Study Notes: A Nanobody Against a Bacterial HIT Domain-Containing Protein

The target is a HIT domain-containing protein from Bacteria, possibly one domain of it: MYHYRKTRKSYRALNASDTTKPVCTLCDEDNKPRIIRETTTMILLPNRVSYDIFEGMRVVEHLMIVPKRHVEHIEDFTNQEKMDFMSLAGEFEMKGFNVYARGAKSATRSVAHQHTHLIKTDNKKAKSVVYIAKPHILIRT
The starting binder is a nanobody, numbered, like the target, sequentially along the chain: QVQLQESGGGLVQPGGSLRLSCAASGTPISKTYNGWYRQAPGKERELVASITLTGIAFYAESVEGRFTISRDNVKNTLYLQMNSLKPEDTAMYYCRDYNSGSWGQGTQVTVSS

Here is the predicted structure of the unmutated complex.
Amino acid sequence: MYHYRKTRKSYRALNASDTTKPVCTLCDEDNKPRIIRETTTMILLPNRVSYDIFEGMRVVEHLMIVPKRHVEHIEDFTNQEKMDFMSLAGEFEMKGFNVYARGAKSATRSVAHQHTHLIKTDNKKAKSVVYIAKPHILIRT
Amino acid sequence: QVQLQESGGGLVQPGGSLRLSCAASGTPISKTYNGWYRQAPGKERELVASITLTGIAFYAESVEGRFTISRDNVKNTLYLQMNSLKPEDTAMYYCRDYNSGSWGQGTQVTVSS
């Protein structure tokens, strides 16, 4: 569970409205204005809807490493893509980001274009997090 | 409505320094990604520097080590400190708010040699 209930509503609305968009949202030219860093083969983007919680801690920054080429799996990266990816991943690891990518068959992977999450938390473990399926959200400390 | 206003450009000699300012209104700059771009005559606009929500900065190779992006959340203002200026830094400089896609009107930097 990575989104607050309010964020999940916005996330569902955004995804539902994309049925008329190109098949791959990460190839979309609408992303060009959002690029904050670029290498030969990779771009660095903020996530459109950031996680709120990761590993029981608040997320303070959420970026993605995304290959420019439409490639779906890390194992299919070219040698230059592997070099660029590892250089970026290593740089952000040293800045305190968790490096996270969903597996190829993960039930929660909604975008086939490979992307790797860079997630920085406040490093303050919540005392408890309670998930309520419906109709309530209850958070106890 | 997001509005951005650049200032601080001018004419300087090679090796000089300038500090550009971008005053923002309509959104807190601490809640958005920001960048400085430049465009020389006859060239495409290029990203010069960007800054993330937690203050991580990135620079174009041509300016790394000479330019510093920063922001003041109280004044809602983005800065670009430009040191060791070179003639090839001559361009119109723009700030950009990533969330709105807004641009400022630009401020001219001219480095004469």
All structures and binding outcomes in this document are computed predictions; none has been measured.

1. Relative to the best design so far, here the starting nanobody, would Y33→F, S50→T and Y98→S together be expected to raise or lower binding to the target? In CDR1, binder Y33 packs against the target's I36, P46, E61 and L63 and hydrogen-bonds to E61. In CDR2, the S50 side chain hydrogen-bonds to the backbone of target I36. In CDR3, Y98 rests on target R34.
Result: Lower it, most likely. The starting design stays the best. F33 keeps I36 and P46 but loses E61 and L63, T50 keeps its hydrogen bond and also packs on I36, and S98 has no lasting contact. Phenylalanine lacks the hydroxyl of tyrosine, which probably explains the lost hydrogen bond to E61, though the mutations' separate effects are unknown.

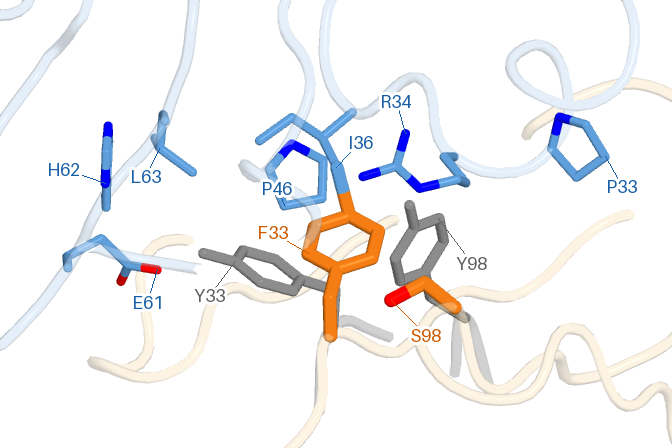
Close-up of Y33→F and Y98→S near target residues P33, R34, I36, P46, E61, H62 and L63, with the old side chains gray, the new ones orange and the target's residues blue. In every panel, a dashed line is a polar contact in that particular model; some don't hold up in repeat predictions, and the text doesn't count them.

2. What is the predicted binding outcome of L53→Y, T54→R and I56→F, all in CDR2 of the starting design? Binder L53 makes a backbone hydrogen bond to target E61. T54 packs on the target's V60 and E61 and hydrogen-bonds to E61 through both backbone and side chain. I56 lies against target K95 and F97.
Result: A reduction, and a large one. The starting design is kept. The model no longer finds a dependable placement for this candidate, so no new contacts can be read. All three new side chains are bulkier than the old ones, and crowding in CDR2 is a plausible cause, but the mutations cannot be separated.

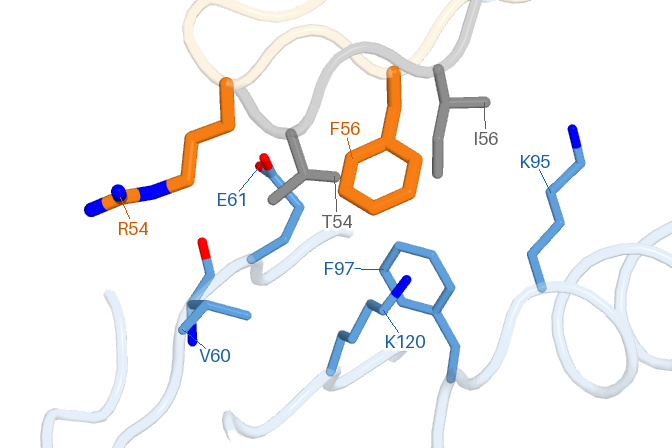
Close-up of T54→R and I56→F, with target residues V60, E61, K95, F97 and K120 drawn.

3. Could you say whether S50→N, I56→K and F58→Y, again in CDR2 of the starting design, make a favourable change for binding the target? S50 hydrogen-bonds to the backbone of target I36, I56 packs on the target's K95 and F97, and F58 covers R37 and L44 on its strands and F92 on a helix.
Result: No, the change is predicted to be strongly unfavourable. The starting design remains the reference. The binder's position becomes uncertain, leaving no trustworthy contacts for N50, K56 or Y58. K56 would bring a positive charge to the neighbourhood of the target's positively charged K95, so repulsion may contribute.

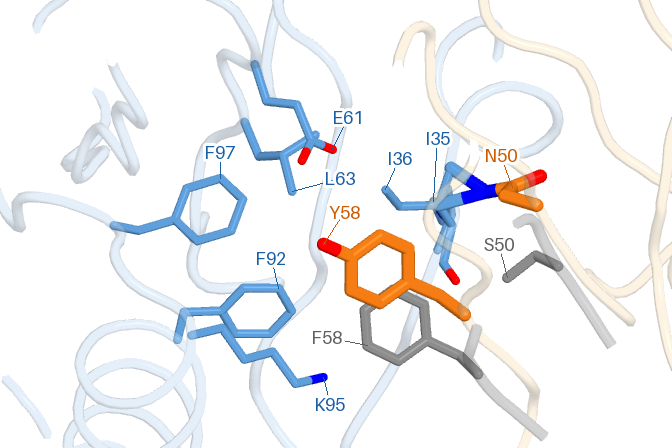
Close-up of F58→Y and S50→N, with target residues I35, I36, E61, L63, F92, K95 and F97 drawn.

4. Do I56→L, F58→D and Y98→F make the predicted binder–target association less stable? In the starting design, CDR2 residue I56 touches target K95 and F97, its neighbour F58 packs on target R37, L44 and F92, and CDR3 residue Y98 sits on target R34.
Result: Yes, the association becomes far less stable in the prediction. The best design so far is still the starting one. No reliable pose emerges, so the new residues' contacts are unknown. The likeliest problem is D58: a charged side chain is a poor replacement for an aromatic one beside nonpolar L44 and F92. That is an inference, since three mutations came together.

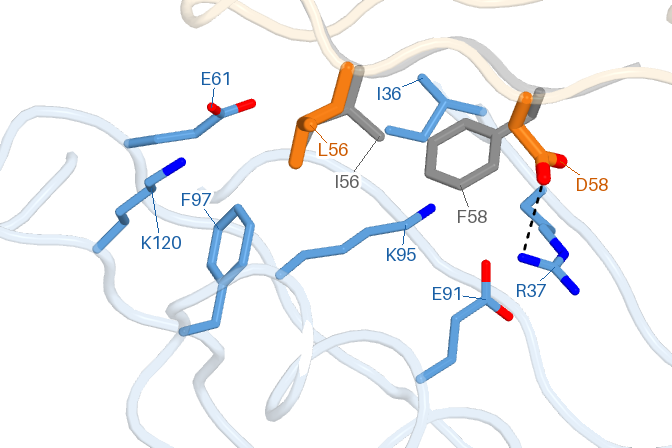
Close-up of F58→D and I56→L, with target residues I36, R37, E61, E91, K95, F97 and K120 drawn.

5. Do T52→S, R96→K and Y98→R leave predicted binding intact? On the starting design, CDR2 residue T52 packs on target E61 and hydrogen-bonds to it. In CDR3, R96 packs on P33, in a target helix, while Y98 packs on the neighbouring R34.
Result: No, they are predicted to impair binding severely. The starting design is not replaced. The modelled complex loses its well-defined arrangement, and the new contacts cannot be judged. R98 would put a second positive charge close to target R34, where Y98 offered an uncharged ring; repulsion is a reasonable suspicion, not an isolated cause.

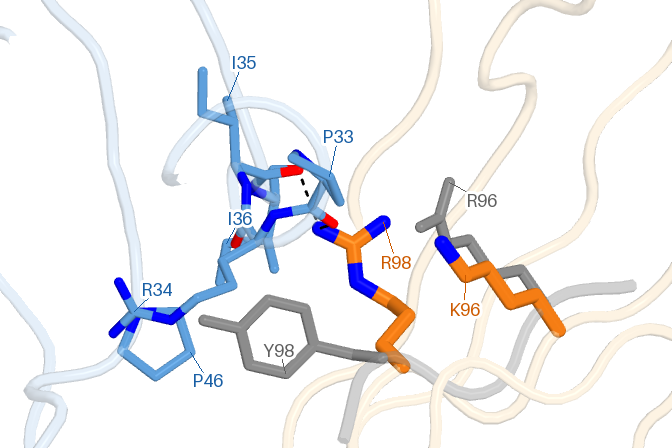
Close-up of Y98→R and R96→K, with target residues P33, R34, I35, I36 and P46 drawn.

6. Is any binding penalty expected from T52→I, F58→W and Y98→L? The comparison is still with the starting design, where T52 packs on and hydrogen-bonds to target E61, F58 packs on target R37, L44 and F92, and Y98 packs on target R34.
Result: None, and no bonus either, according to the prediction. The starting design is retained. I52 now meets target I36, E61 and L63, W58 keeps only R37, and L98 turns from R34 to I36. New nonpolar contact from I52 and L98 may offset the contacts lost at position 58 and the lost hydrogen bond.

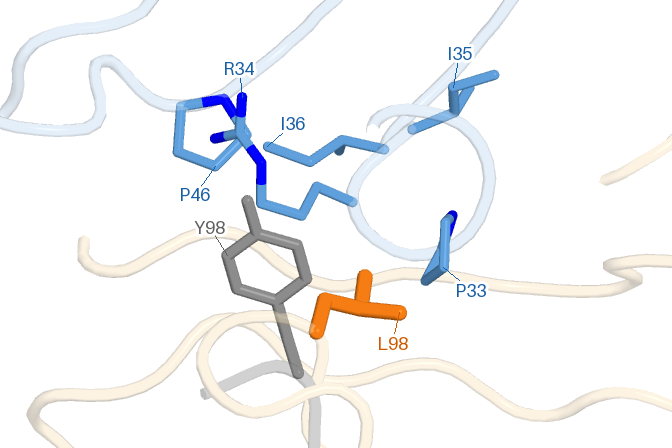
Close-up of Y98→L, with target residues P33, R34, I35, I36 and P46 drawn.

7. Relative to the starting design, would Y33→R, S50→M and L53→K be expected to raise or lower binding to the target? CDR1 residue Y33 packs on target I36, P46, E61 and L63 and hydrogen-bonds to E61. In CDR2, the S50 side chain hydrogen-bonds to the I36 backbone, and L53 uses its own backbone to hydrogen-bond to E61.
Result: Lower it, most likely, and by a wide margin. The starting design still leads. There is no dependable placement from which to read new contacts. R33 would set a positive charge among nonpolar I36, P46 and L63, a probable mismatch even with acidic E61 nearby, although S50→M and L53→K may also matter.

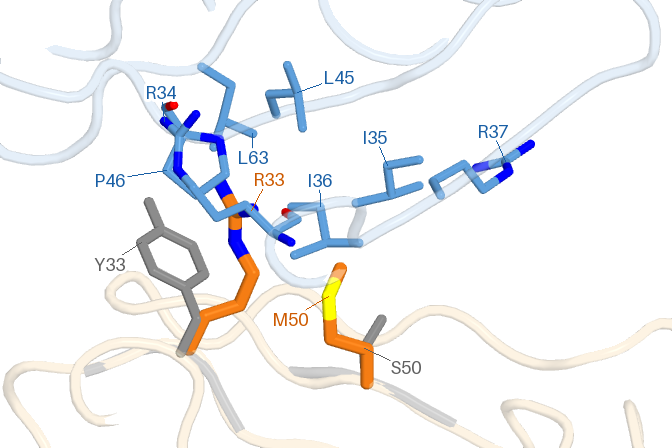
Close-up of Y33→R and S50→M, laid onto the earlier design's pose, with target residues R34, I35, I36, R37, L45, P46 and L63 drawn.

8. What is the predicted binding outcome of T52→I, F58→L and Y98→F on the starting design? T52 packs on and hydrogen-bonds to target E61, F58 packs on target R37, L44 and F92, and CDR3 residue Y98 touches target R34.
Result: An improvement. This candidate becomes the best design so far, and I52, L58 and F98 are carried forward. I52 packs on E61, L58 on I36 and F92, and F98 on I36, while the unchanged framework residue L47 also reaches I36. More nonpolar contact around I36 is a likely reason, with credit shared among the three mutations.

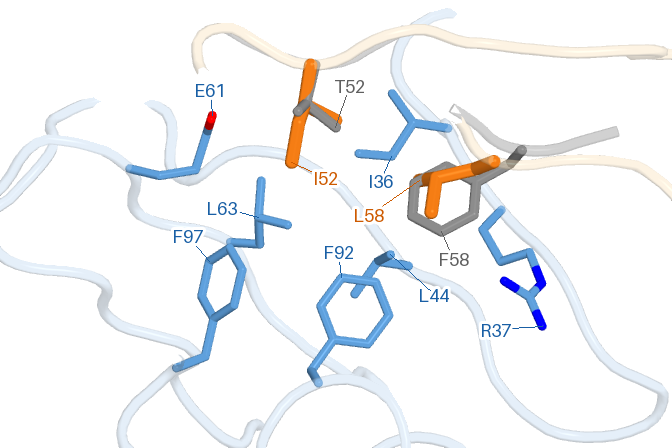
Close-up of F58→L and T52→I, with target residues I36, R37, L44, E61, L63, F92 and F97 drawn.

9. Could you say whether A57→G and N99→D, added to the new best design, are favourable for binding the target? A57 is in CDR2 and N99 in CDR3, and neither has a lasting contact with the target.
Result: Yes, favourable, as far as the prediction goes. G57 and D99 join the best design so far. Neither touches the target steadily after the change either. Elsewhere, binder I52 gains contact with target L63, while I56 loses F97. The contacts don't explain the gain, and it cannot be assigned to one mutation.

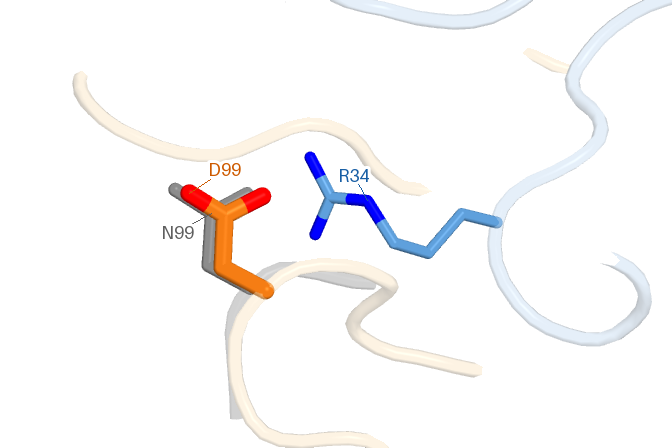
Close-up of N99→D, with target residue R34 drawn.

10. Do Y33→M and L53→N make the predicted association less stable? In the current best, Y33 packs on target I36, P46, E61 and L63 and hydrogen-bonds to E61. L53 packs on E61 and hydrogen-bonds to it through its backbone.
Result: Yes, the association is predicted to become less stable. The design carrying G57 and D99 remains the best. M33 retains only I36 and P46. N53 keeps its earlier contacts and adds a side-chain hydrogen bond to E61, while I52 loses L63. The extra bond evidently doesn't rescue the candidate; methionine's inability to replace the tyrosine hydroxyl is a likely part of the loss.

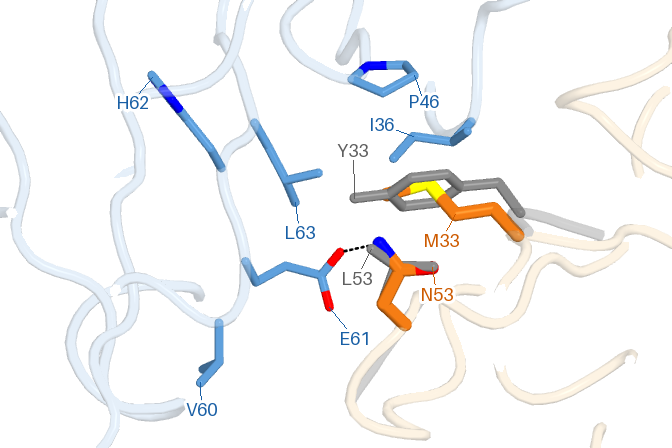
Close-up of Y33→M and L53→N, with target residues I36, P46, V60, E61, H62 and L63 drawn.

11. Do Y33→K and I52→Y leave predicted binding intact? Y33 has the same contacts as before: I36, P46, E61 and L63 on the target, plus the hydrogen bond to E61. I52, in CDR2, packs on target E61, L63 and F97.
Result: No, they are expected to impair binding greatly. The best design so far is unchanged. The model gives no settled position for the binder, so neither new residue can be assigned contacts. A positively charged K33 probably suits the nonpolar surface of I36, P46 and L63 poorly, but the larger, more polar Y52 could also be at fault.

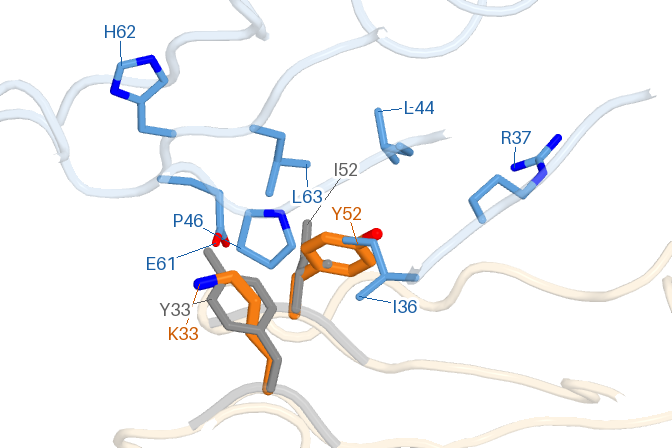
Close-up of I52→Y and Y33→K, laid onto the earlier design's pose, with target residues I36, R37, L44, P46, E61, H62 and L63 drawn.

12. Is any binding penalty expected from L58→F and R96→Y? In the current best, CDR2 residue L58 packs on target I36 and F92. CDR3 residue R96 packs on target P33 and hydrogen-bonds to its backbone.
Result: None, and no bonus either, in the prediction. L58 and R96 stay in the best design so far. F58 exchanges I36 for R37 and L44 while keeping F92, and Y96 preserves both of the old interactions with P33. Leucine and phenylalanine are both nonpolar, which may be why position 58 accepts the exchange here.

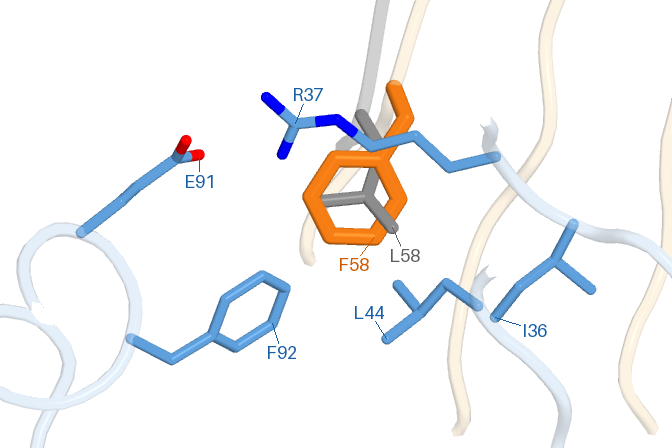
Close-up of L58→F, with target residues I36, R37, L44, E91 and F92 drawn.

13. Relative to the best design so far, would Y33→D, R96→K and D99→E be expected to raise or lower binding to the target? Y33 packs on target I36, P46, E61 and L63 and hydrogen-bonds to E61, R96 packs on P33 and hydrogen-bonds to its backbone, and D99 has no steady contact.
Result: Lower it, most likely, and greatly. The best design stands. The predicted placement is too uncertain to show what the new residues do. D33 would bring a negative charge near the target's negatively charged E61, so repulsion is a plausible contributor alongside the other two mutations.

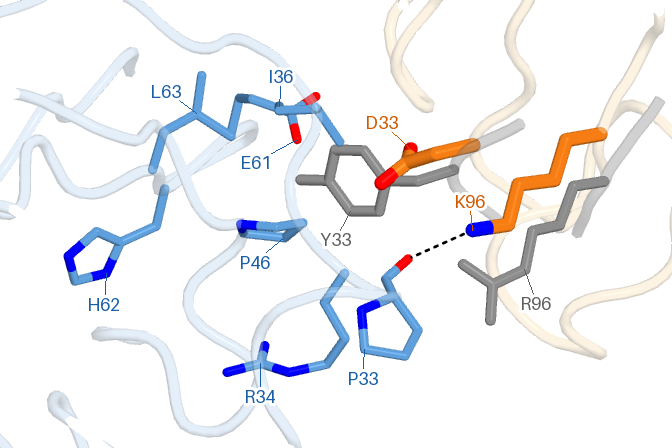
Close-up of Y33→D and R96→K, with target residues P33, R34, I36, P46, E61, H62 and L63 drawn.

14. What is the predicted binding outcome of T54→V and F98→L? In the current best, CDR2 residue T54 packs on target V60 and E61 and hydrogen-bonds to E61 through both side chain and backbone. F98, in CDR3, packs on target I36.
Result: An improvement. V54 and L98 enter the best design so far. V54 still packs on V60 and keeps the backbone hydrogen bond to E61, but gives up the side-chain bond and the packing on E61. L98 moves to R34. Nonpolar valine may suit V60 well enough to repay the lost bond, though L98 may share the credit.

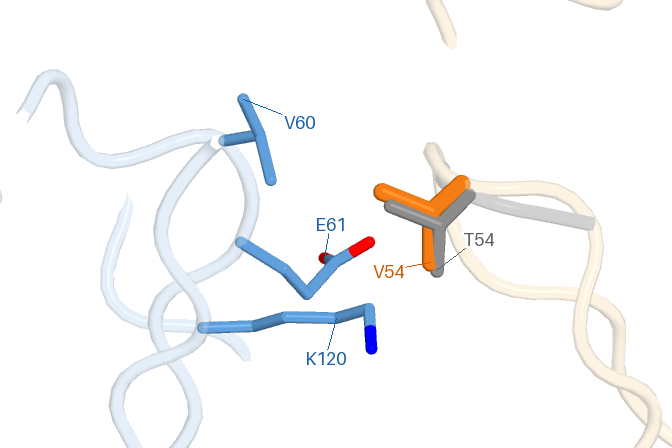
Close-up of T54→V, with target residues V60, E61 and K120 drawn.

15. Could you say whether S50→I and L98→F are favourable for binding the target? In the updated best design, S50 packs on target I36 and its side chain hydrogen-bonds to the I36 backbone. L98 packs on target R34.
Result: No, the pair is predicted to be unfavourable. S50 and L98 are kept. I50 still packs on I36 but makes no hydrogen bond, and F98 touches both R34 and I36. V54 gains K120, while I52 loses L63 and F97. Isoleucine's side chain cannot hydrogen-bond, which probably accounts for part of the loss.

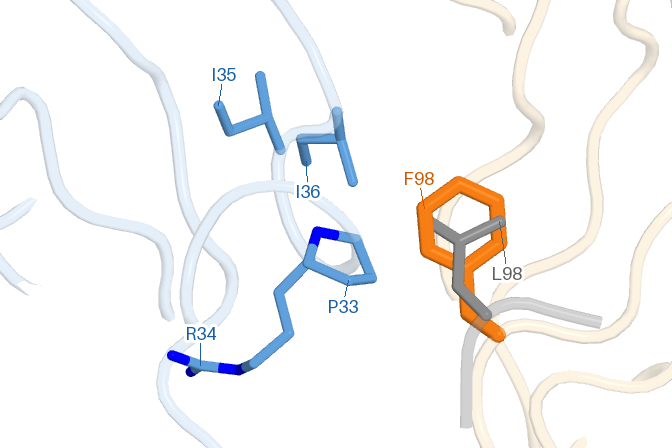
Close-up of L98→F, with target residues P33, R34, I35 and I36 drawn.

16. Do V54→M, L58→Q and R96→S make the predicted association less stable? In the best design so far, V54 packs on target V60 and makes a backbone hydrogen bond to E61, L58 packs on I36 and F92, and R96 packs on P33 and hydrogen-bonds to its backbone.
Result: Yes, less stable, by the prediction. The best design is unaltered. M54 keeps the backbone bond but shifts its packing to F97 and K120. Q58 packs on and hydrogen-bonds to R37, having left I36 and F92. S96 has no steady contact, I52 loses F97 and L98 loses R34. The short serine side chain probably cannot replace arginine's reach to P33, but the shares of blame are unknown.

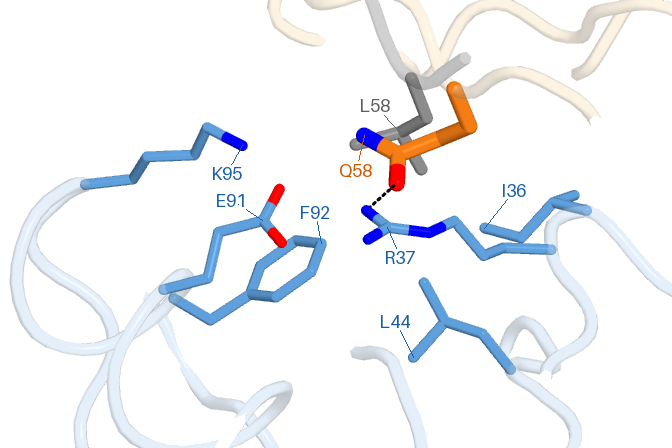
Close-up of L58→Q, with target residues I36, R37, L44, E91, F92 and K95 drawn.

17. Do K31→Y, Y33→L and L53→H leave predicted binding intact? K31, in CDR1, has no steady target contact. In the best design so far, Y33 packs on target P46, E61 and L63 and hydrogen-bonds to E61, and L53 packs on E61 with a backbone hydrogen bond to it.
Result: No, they are predicted to impair binding badly. The best design is again retained. Y31 still makes no steady contact, L33 holds only P46, and H53 adds a side-chain hydrogen bond to E61 to its old contacts. I52 loses L63 and F97. Leucine has no hydroxyl to replace tyrosine's bond to E61, a likely contributor to the drop.

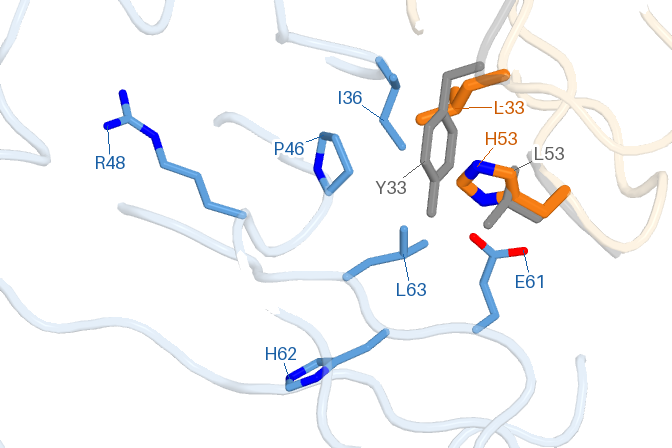
Close-up of Y33→L and L53→H, with target residues I36, P46, R48, E61, H62 and L63 drawn.

The overall best is the candidate from paragraph 14, predicted to bind far better than the starting design. It carries T52→I, T54→V, A57→G, F58→L, Y98→L and N99→D: QVQLQESGGGLVQPGGSLRLSCAASGTPISKTYNGWYRQAPGKERELVASIILVGIGLYAESVEGRFTISRDNVKNTLYLQMNSLKPEDTAMYYCRDLDSGSWGQGTQVTVSS

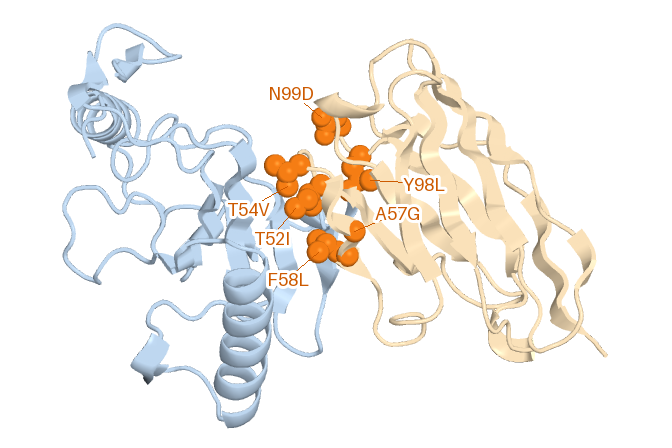
The whole final complex, with the target pale blue, the binder pale orange and the side chains that differ from the start shown as orange spheres.

What does this target want from a binder? The predictions favor a mostly nonpolar CDR2 set between two polar anchors. At position 33, they favor tyrosine, which packs on the target's P46 and L63 and hydrogen-bonds to E61; every candidate that replaced it fell, though always with other mutations present. At position 50, they favor serine, whose small side chain bonds to the I36 backbone. Threonine kept that bond in a losing candidate, so the bond alone is not enough.

Nonpolar side chains suit positions 52, 54 and 58: isoleucine near E61 and L63, valine near V60, and leucine near I36 and F92. Phenylalanine or tryptophan at 58 appeared in candidates that held level, whereas aspartate, glutamine and tyrosine appeared only in losing ones. Leucine at 53 and isoleucine at 56 are the safest predicted choices, but their replacements were never tested alone. At 53, an added side-chain bond to E61 did not prevent a loss.

In CDR3, arginine at 96 holds P33, and tyrosine appears able to stand in. Leucine at 98 is in the best design, and phenylalanine was in an earlier improvement, so a nonpolar residue seems suitable there. The benefit of glycine at 57 and aspartate at 99 remains unexplained.

What the predictions advise against is charge at position 33, positive charge facing the target's R34 or K95, and polar replacements at 58. These cautions rest on combined mutations, so they are guides rather than isolated effects.